# Side-chain substitutions in a minibinder against a putative pre-16S rRNA nuclease

Target, a putative pre-16S rRNA nuclease from Clostridia (possibly one domain of it): MKRFLGIDYGDARTGIAITDALGITAQGLETINNKGSDKIILKRLDELFSQYDVDTIVIGRPINMNGTESERTETTDKFIHKLKCKYNNMKIEIIDERLTTVAAHKTMNFLDVNKYKKKNIVDTISAVYILETYLNKMKNS

Starting binder, 66 residues: SENEDMLRFLQEYAESLRRDMEETRRKIEEAKGKDPDRVRDLKEILEALEILLRVVEMFMDNIRAQ

Co-folded model of the target and the binder:
């Protein structure tokens, strides 16, 4: 079994998670400070794919709680298209829009209430959550 | 230390998630037998919270092993 790589795409910062070589346990890998540039993300992904044997990219697709699409949905869809074009030999799995929004909402509310300074853990938690959501669906199918 | 501060933050986050899960379970019981669409939606929310709590607990375990 090969590794799965999870992506929590953002225009300023993008969270990355990865599984072990057995595809069982997810862990946070890094936060890419892409500063509005998808090219920075793609360049970093090239490096990661040369280092790890990844066959599946799992990416979160945010959608509003009411089921409608947002500007963030549109931006994420454009990035997913770039992934498909560049890595056409990989599976790209998209994680449920409402569940991704629930996790993001809880994290943002908790940060606001506690005014916690270390945002890097939030980014990797979201990426790990996306990857764990996919792994959970595989177990149930 | 930073690890102690991070562990405290994650513990508080986990407690907040557990409280939300209990509230969601209560709402499921209130809607059960009355509104099957609402029950389905609440069960999806509960599942998301359960996965998120498991992720937070994994982060705490990783810090404790250091």
């Amino acid at each position: 079994m090969k590794r799965f790589l999870g992506i929590d795409y953002g225009d300023a910062r993008t969270g990355i998670a990865i599984t072990d070589a057995l595809g069982i346990t997810a862990q946070g890998l890094e936060t890419i400070n892409n500063k509005g540039s998808d090219k920075i993300i793609l360049k970093r992904l090239d490096e990661l794919f040369s280092q790890y044997d990844v066959d599946t990219i799992v990416i979160g697709r945010p959608i509003n709680m009411n089921g409608t699409e947002s500007e963030r949905t549109e931006t994420t869809d454009k990035f997913i298209h770039k992934l498909k074009c560049k890595y056409n030999n990989m599976k790209i799995e998209i994680i449920d829009e409402r569940l991704t929004t629930v996790a993001a909402h809880k994290t943002m509310n908790f940060l606001d209430v506690n005014k916690y300074k270390k945002k890097n853990i939030v980014d990797t938690i979201s990426a790990v959550y996306i990857l764990e959501t996919y792994l959970n669906k595989m177990k149930n199918s | 230390s930073e690890n102690e501060d991070m562990l405290r933050f994650l513990q508080e986050y986990a407690e907040s998630l557990r409280r939300d899960m209990e509230e969601t379970r209560r709402k499921i019981e209130e809607a059960k037998g009355k509104d099957p669409d609402r029950v389905r939606d609440l069960k999806e929310i509960l599942e998301a919270l359960e996965i998120l709590l498991r992720v937070v607990e994994m982060f705490m375990d990783n810090i404790r092993a250091q």

The site runs roughly from R98 to E132 of the target. Binder helix 1 lies against target K106, T107, F110, K118 and I121, while helix 2 covers target L99, A103, I125, V128 and Y129. Salt bridges reach target R98, K106 and K118.

All structures and binding outcomes here come from computational prediction, not measurement. Each step alters the working design, the best sequence up to that point, and is compared with it.

## 1. L10E and S16N

L10E with S16N comes out far behind in the prediction. On helix 1, L10 rests against target I121 and S16 against target F110, but the variant cannot be placed reliably. A carboxylate is a poor partner for isoleucine, making L10E a plausible cause, though the two effects are not separated. The starting binder remains the working design.

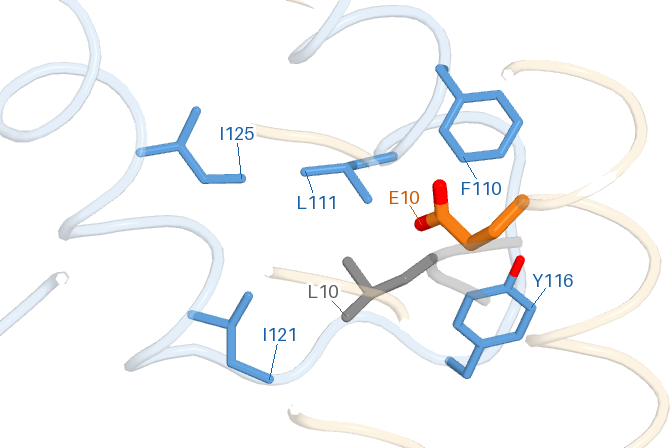
L10E near target F110, I121 and I125, with the old side chain in gray, the new one in orange and target residues in blue. Dashes in these pictures mark polar contacts in a single prediction; a bond that most other predictions lack is treated as absent in the text.

## 2. L52M

L52M is predicted to be harmless, with no clear gain, and is not kept. The helix 2 leucine touches target A103 and Y129, whereas methionine retains only Y129. The binder also loses the L17 contact with target K106 and the salt bridges from D41 and E44 to target R98, which suggests that these contribute little.

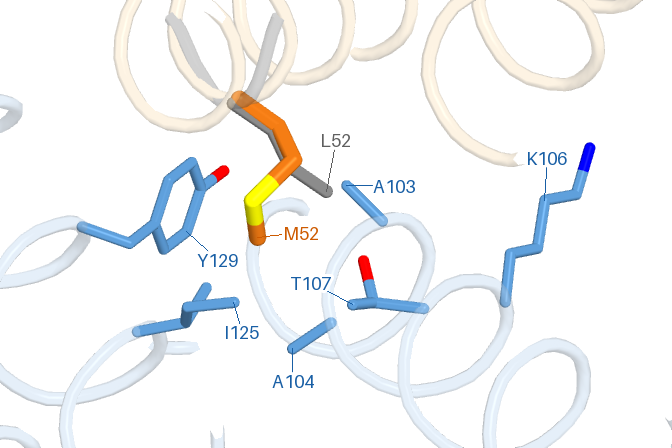
L52M beside target A103, I125 and Y129.

## 3. Y13R

The substitution Y13R is predicted to be very harmful and is discarded. Binder Y13 hydrogen-bonds to target T107 and lies against both T107 and F110. With arginine, no dependable binding arrangement emerges. The likely reason is that a flexible cation replaces a broad aromatic surface, close to the positively charged target K106.

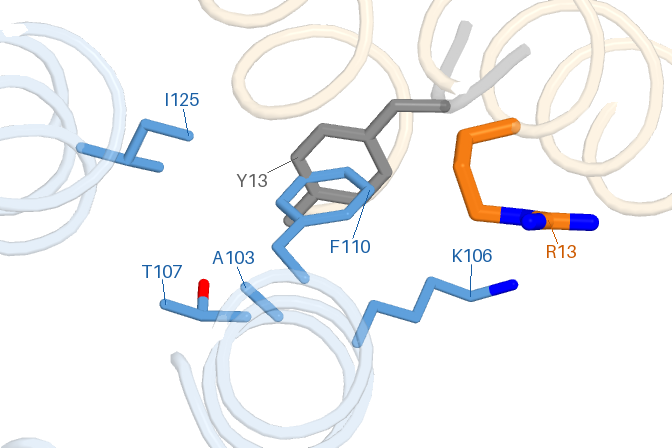
Y13R near target K106, T107 and F110.

## 4. Y13W and L17Y

Together, Y13W and L17Y come out behind in the prediction, and neither is retained. Tryptophan gives up the hydrogen bond to target T107 and the contact with F110, but still touches T107 and reaches V122 and I125. Where L17 leans on target K106, tyrosine only grazes A103 and K106.

Binder I45 gains target L99, but F9 loses target L111 and Y116, and S16 loses target F110. Two enlarged side chains a turn apart may disturb the seating of helix 1.

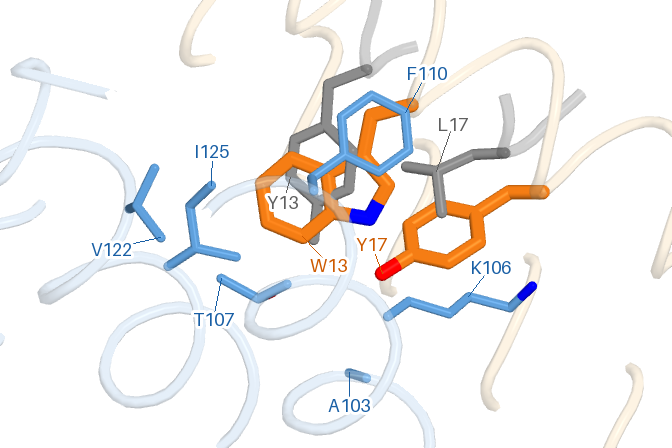
Y13W and L17Y with target A103, K106, T107, V122 and I125.

## 5. I51F and R54Y

The pair I51F and R54Y falls far behind in the prediction and is dropped. On helix 2, I51 sits against target Y129, and R54 brushes target E132 and N136. The variant has no trustworthy modelled position. Two new rings may crowd this target helix, and a positive charge near E132 is lost, but neither explanation is tested alone.

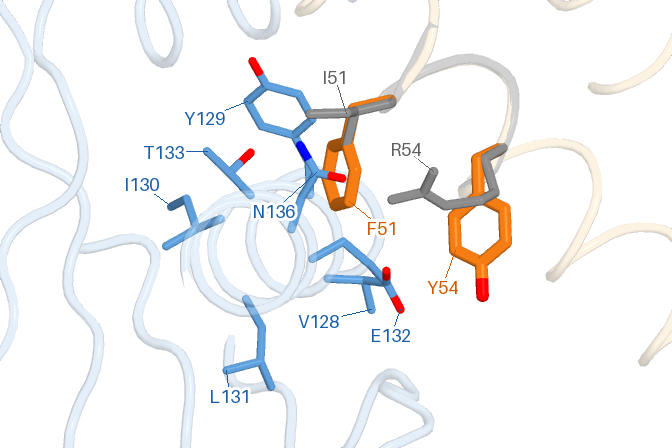
I51F and R54Y, laid onto the earlier design's pose, near target Y129, E132 and N136.

## 6. L52M and F59V

Combining L52M with F59V is predicted to be harmful, so the working design stays. M52 touches target A103, I125 and Y129. F59 covers target I121, T124, I125 and V128, whereas valine only skims the first three. Binder Y13 gains a hydrogen bond to the backbone of target A103, while contacts with target R98, K106 and Y116 lapse.

Because L52M alone is neutral, F59V is the likely cause: valine appears too short for this patch.

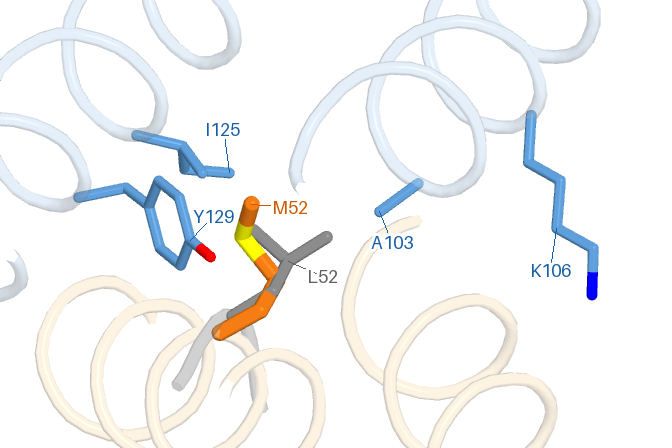
L52M among target A103, K106, I125 and Y129.

## 7. F9L and F59K

F9L with F59K is predicted to be strongly harmful and is rejected. Binder F9 contacts target F110, L111 and Y116, and F59 covers the patch around target I125. Without these rings, the binder finds no reliable placement. Leucine at least stays hydrophobic, whereas lysine brings charge to a largely nonpolar surface, though either may contribute.

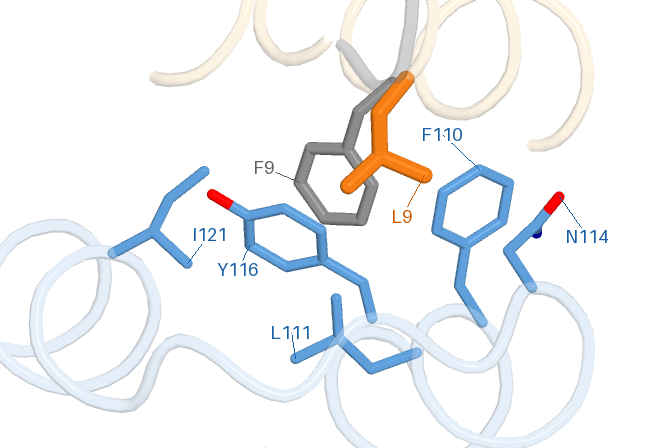
F9L near target F110, L111 and Y116.

## 8. A48R

A48R comes out far ahead in the prediction and enters the working design. The helix 2 alanine touches target L99 and V102. Arginine keeps L99, extends to Y129 and T133, and hydrogen-bonds to the backbone of target D96. Its long aliphatic stem and polar tip appear to suit a spot where nonpolar surface adjoins an available backbone group.

The gain comes despite the like charge of nearby target K137, and despite binder F9, Y13 and L17 losing target Y116, F110 and K106, respectively.

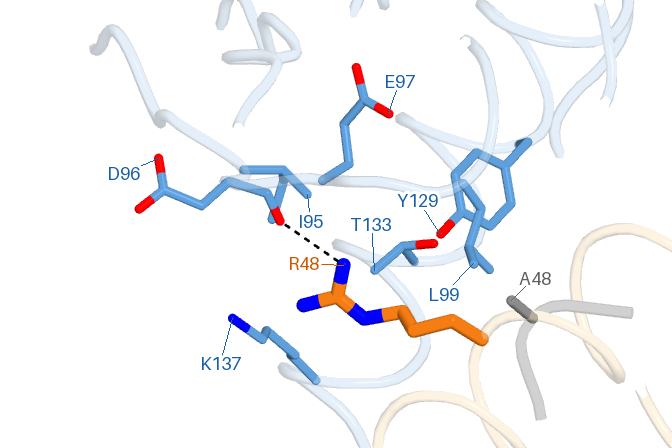
A48R with target D96, L99, Y129, T133 and K137.

## 9. M6F and L49R

With M6F and L49R, the binder comes out far behind in the prediction, and both are discarded. M6, on helix 1, lies along target K117, K118 and I121, while L49, on helix 2, meets target L99. The variant's placement is too uncertain to assign contacts. A rigid ring may fit poorly among the lysines, or arginine may be unsuited to covering L99.

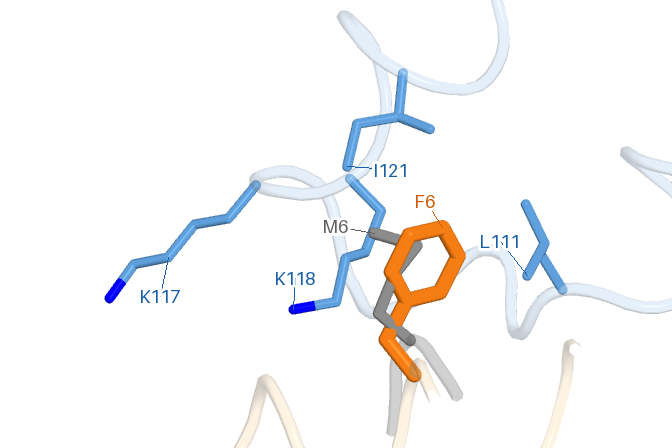
M6F near target K117, K118 and I121.

## 10. I63Y

I63Y makes no appreciable difference in the prediction and is not adopted. Near the end of helix 2, isoleucine and tyrosine alike make only glancing contact with target I121, although binder F9 now reaches that residue. Position 63 seems too peripheral for a larger side chain to add useful surface.

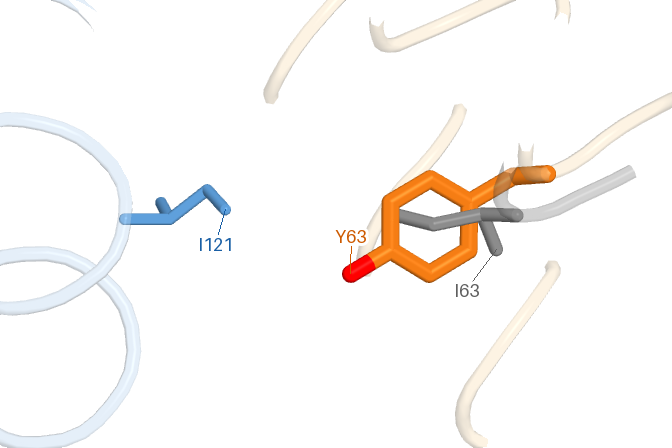
I63Y beside target I121.

## 11. I45M and F59P

I45M plus F59P is predicted to be highly harmful and is not kept. I45 lies against target R98, whereas methionine only brushes L99. Proline reduces the broad F59 contact with target I121, T124, I125 and V128 to a faint touch on I121. It also lacks the amide hydrogen needed for helical hydrogen bonding, which makes it the likelier culprit.

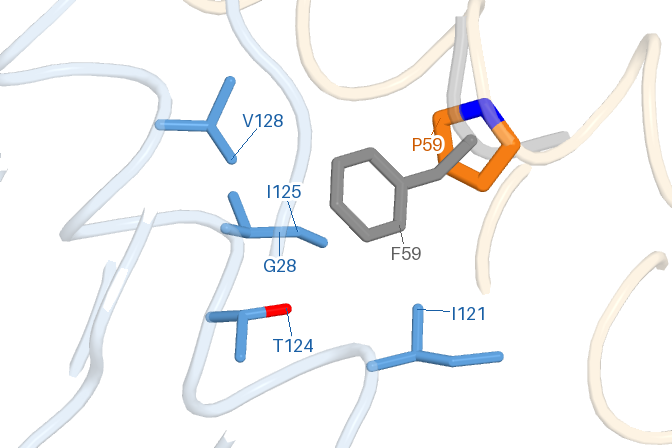
F59P facing target I121, T124, I125 and V128.

## 12. F9L and F59D

The combination of F9L and F59D comes out far behind in the prediction, leaving the working design unchanged. Binder F9 now sits among target T107, L111, K118 and V122, and F59 still covers the I125 patch. No credible complex is obtained for the variant. Aspartate fares like lysine in step 7, consistent with a patch that disfavors either charge, but both variants also carry F9L.

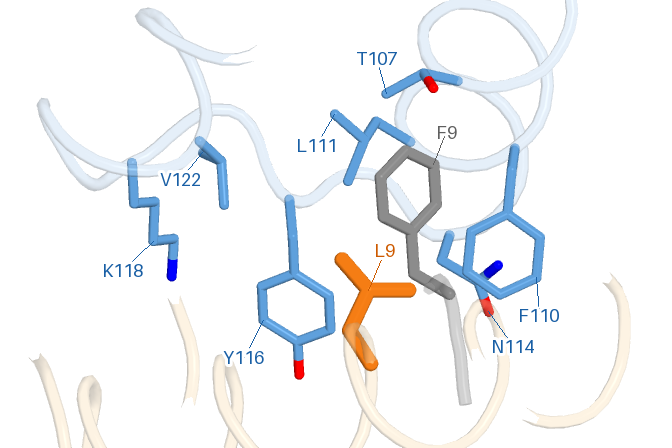
F9L near target T107, L111, K118 and V122.

## 13. Y13W and E22A

Y13W with E22A is predicted to be helpful, and both join the working design. Tyrosine at this stage touches only target I125, and the larger indole adds V122. Position 22 has no persistent target contact as glutamate or alanine.

Added nonpolar coverage is a plausible explanation, although alanine may also stabilize helix 1. The contrast with step 4 could reflect the absence of L17Y, the presence of R48 or the addition of E22A.

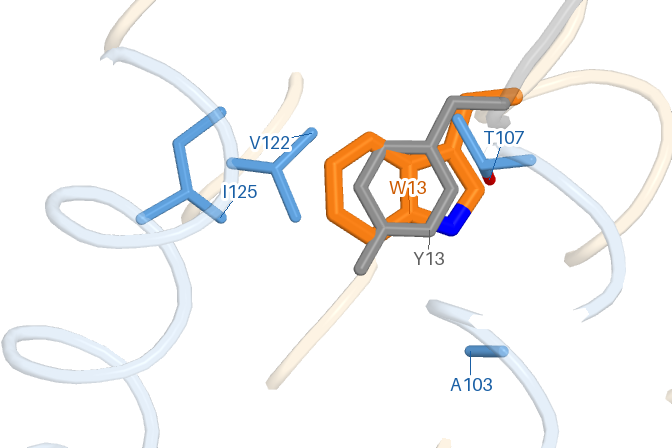
Y13W with target A103, T107, V122 and I125.

## 14. M6D and F59Y

M6D and F59Y jointly come out behind in the prediction and are dropped. Aspartate forms a salt bridge with target K118 and keeps I121, but loses the methionine's contact with K117. Binder E2 also loses its salt bridge to that lysine. Tyrosine at 59 retains target T124 and I125 but not I121 or V128, so even an added hydroxyl may impair the fit, although M6D could share the cost.

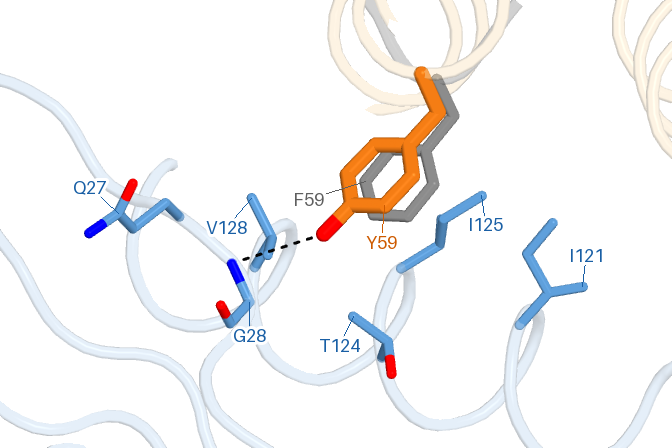
F59Y beside target I121, T124, I125 and V128.

## 15. E44R and I45T

The substitutions E44R and I45T are predicted to be harmless but bring no advantage, and are not retained. Neither helix 2 position holds a lasting target contact before or after. The binder nevertheless shifts: E2 and D5 engage target Y116 and D5 meets target F110, while E2 and M6 lose target K117 and F9 loses target V122. These exchanges apparently balance.

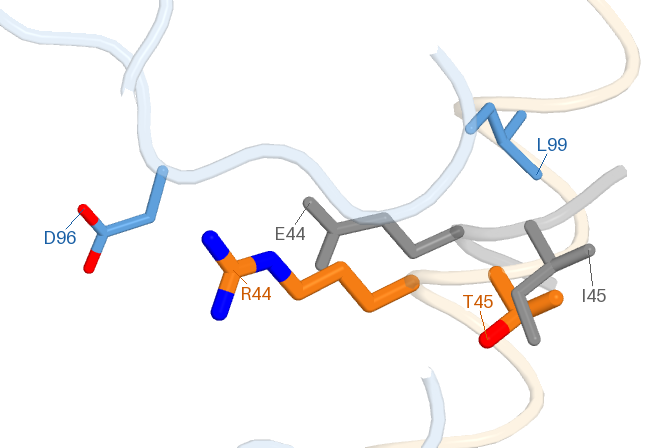
E44R and I45T near target D96 and L99.

## 16. M6E and D20K

M6E paired with D20K is predicted to be severely harmful and is rejected. M6 contacts target K117, K118 and I121, while D20 no longer has a steady partner. The variant's position on the target is unresolved. Glutamate sacrifices nonpolar surface, and lysine might be repelled by target K106, the original partner of D20, but the contacts do not settle the cause.

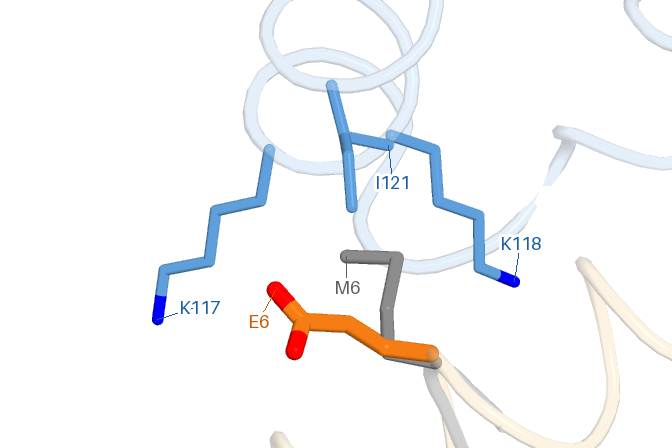
M6E, laid onto the earlier design's pose, near target K117, K118 and I121.

## 17. F9M and F59R

Introducing F9M and F59R puts the binder far behind in the prediction, and the working design stands. F9 rests on target K118 and V122, and F59 on the patch from target I121 to V128. The variant does not dock convincingly. As in steps 7 and 12, charge at 59 accompanies loss of the ring at 9, so their costs cannot be separated.

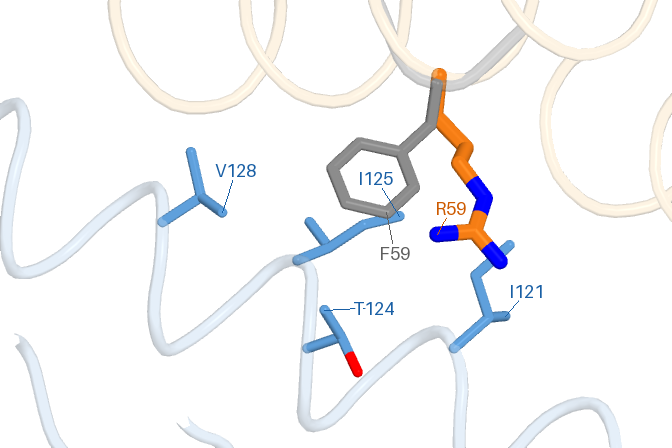
F59R, laid onto the earlier design's pose, against target I121, T124, I125 and V128.

## 18. M6I and D41E

M6I with D41E comes out level in the prediction and is not carried forward. Isoleucine keeps target K117 but loses the methionine's contacts with K118 and I121. D41 has no steady partner, and the longer glutamate just reaches target R98. New contacts from binder E12 to target L111 and binder L49 to target L99 may offset the losses.

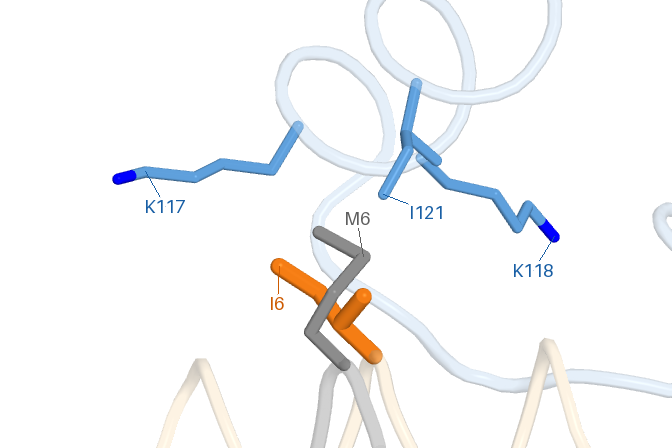
M6I beside target K117, K118 and I121.

## 19. I45F and L52M

I45F together with L52M comes out ahead in the prediction, and both are kept. Whereas I45 has no stable target contact, phenylalanine reaches target M65 and L99. Methionine preserves the leucine's contact with target Y129 and adds L99, which binder L49 also engages.

Helix 2 thus gathers a hydrophobic cluster around target L99, a likely source of the gain. L52M is neutral in step 2, which hints at a role for F45, but the background differs and the two may cooperate.

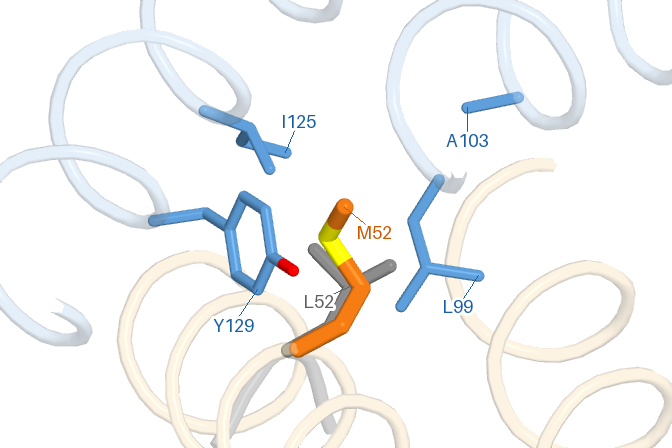
L52M among target L99, A103, I125 and Y129.

## The resulting design

The best design overall carries Y13W, E22A, I45F, A48R and L52M. It comes out far ahead of the starting binder in the prediction, with a confidently modelled interface.

Final sequence: SENEDMLRFLQEWAESLRRDMAETRRKIEEAKGKDPDRVRDLKEFLERLEIMLRVVEMFMDNIRAQ

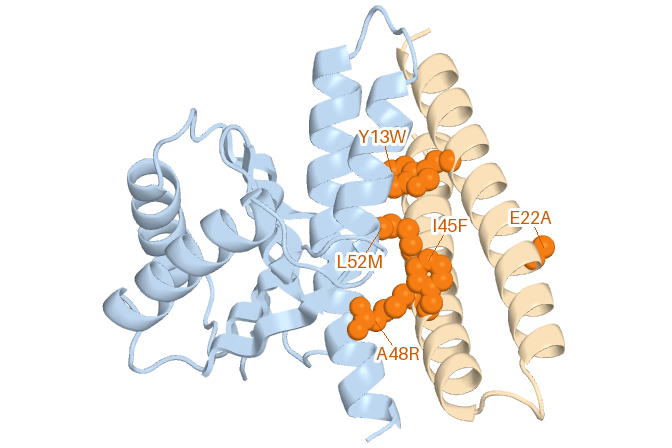
The whole final complex, with the target in pale blue, the binder in pale orange and side chains that differ from the start as orange spheres.

## What the predictions favor at this site

The predictions favor a mainly hydrophobic binder face with polar contacts at its edge. On helix 2, arginine at 48 gives the only gain traced to a single substitution, and reaches target T133 and the backbone of D96. F45, L49 and M52 surround target L99, while I51 and V55 cover the region around target Y129. Binder E47 adds hydrogen bonds to target N136 and N140.

Phenylalanine is favored at 59, over target I121, I125 and V128. Every variant with a smaller, charged or hydroxyl-bearing residue or proline there falls behind, though each carries a second substitution.

On helix 1, the predictions favor an aromatic residue at 13, finally tryptophan against target A103 and I125. They also support keeping F9 against target T107, F110 and V122, and an aliphatic side chain such as methionine at 6, near target K118 and I121. Positions 44 and 63 appear tolerant, and salt bridges to target R98 dispensable.

Arginine at 13 is best avoided. On the weaker evidence of paired substitutions, so are new charges at 6, 10, 49 and 59, and aromatic rings introduced together at 51 and 54.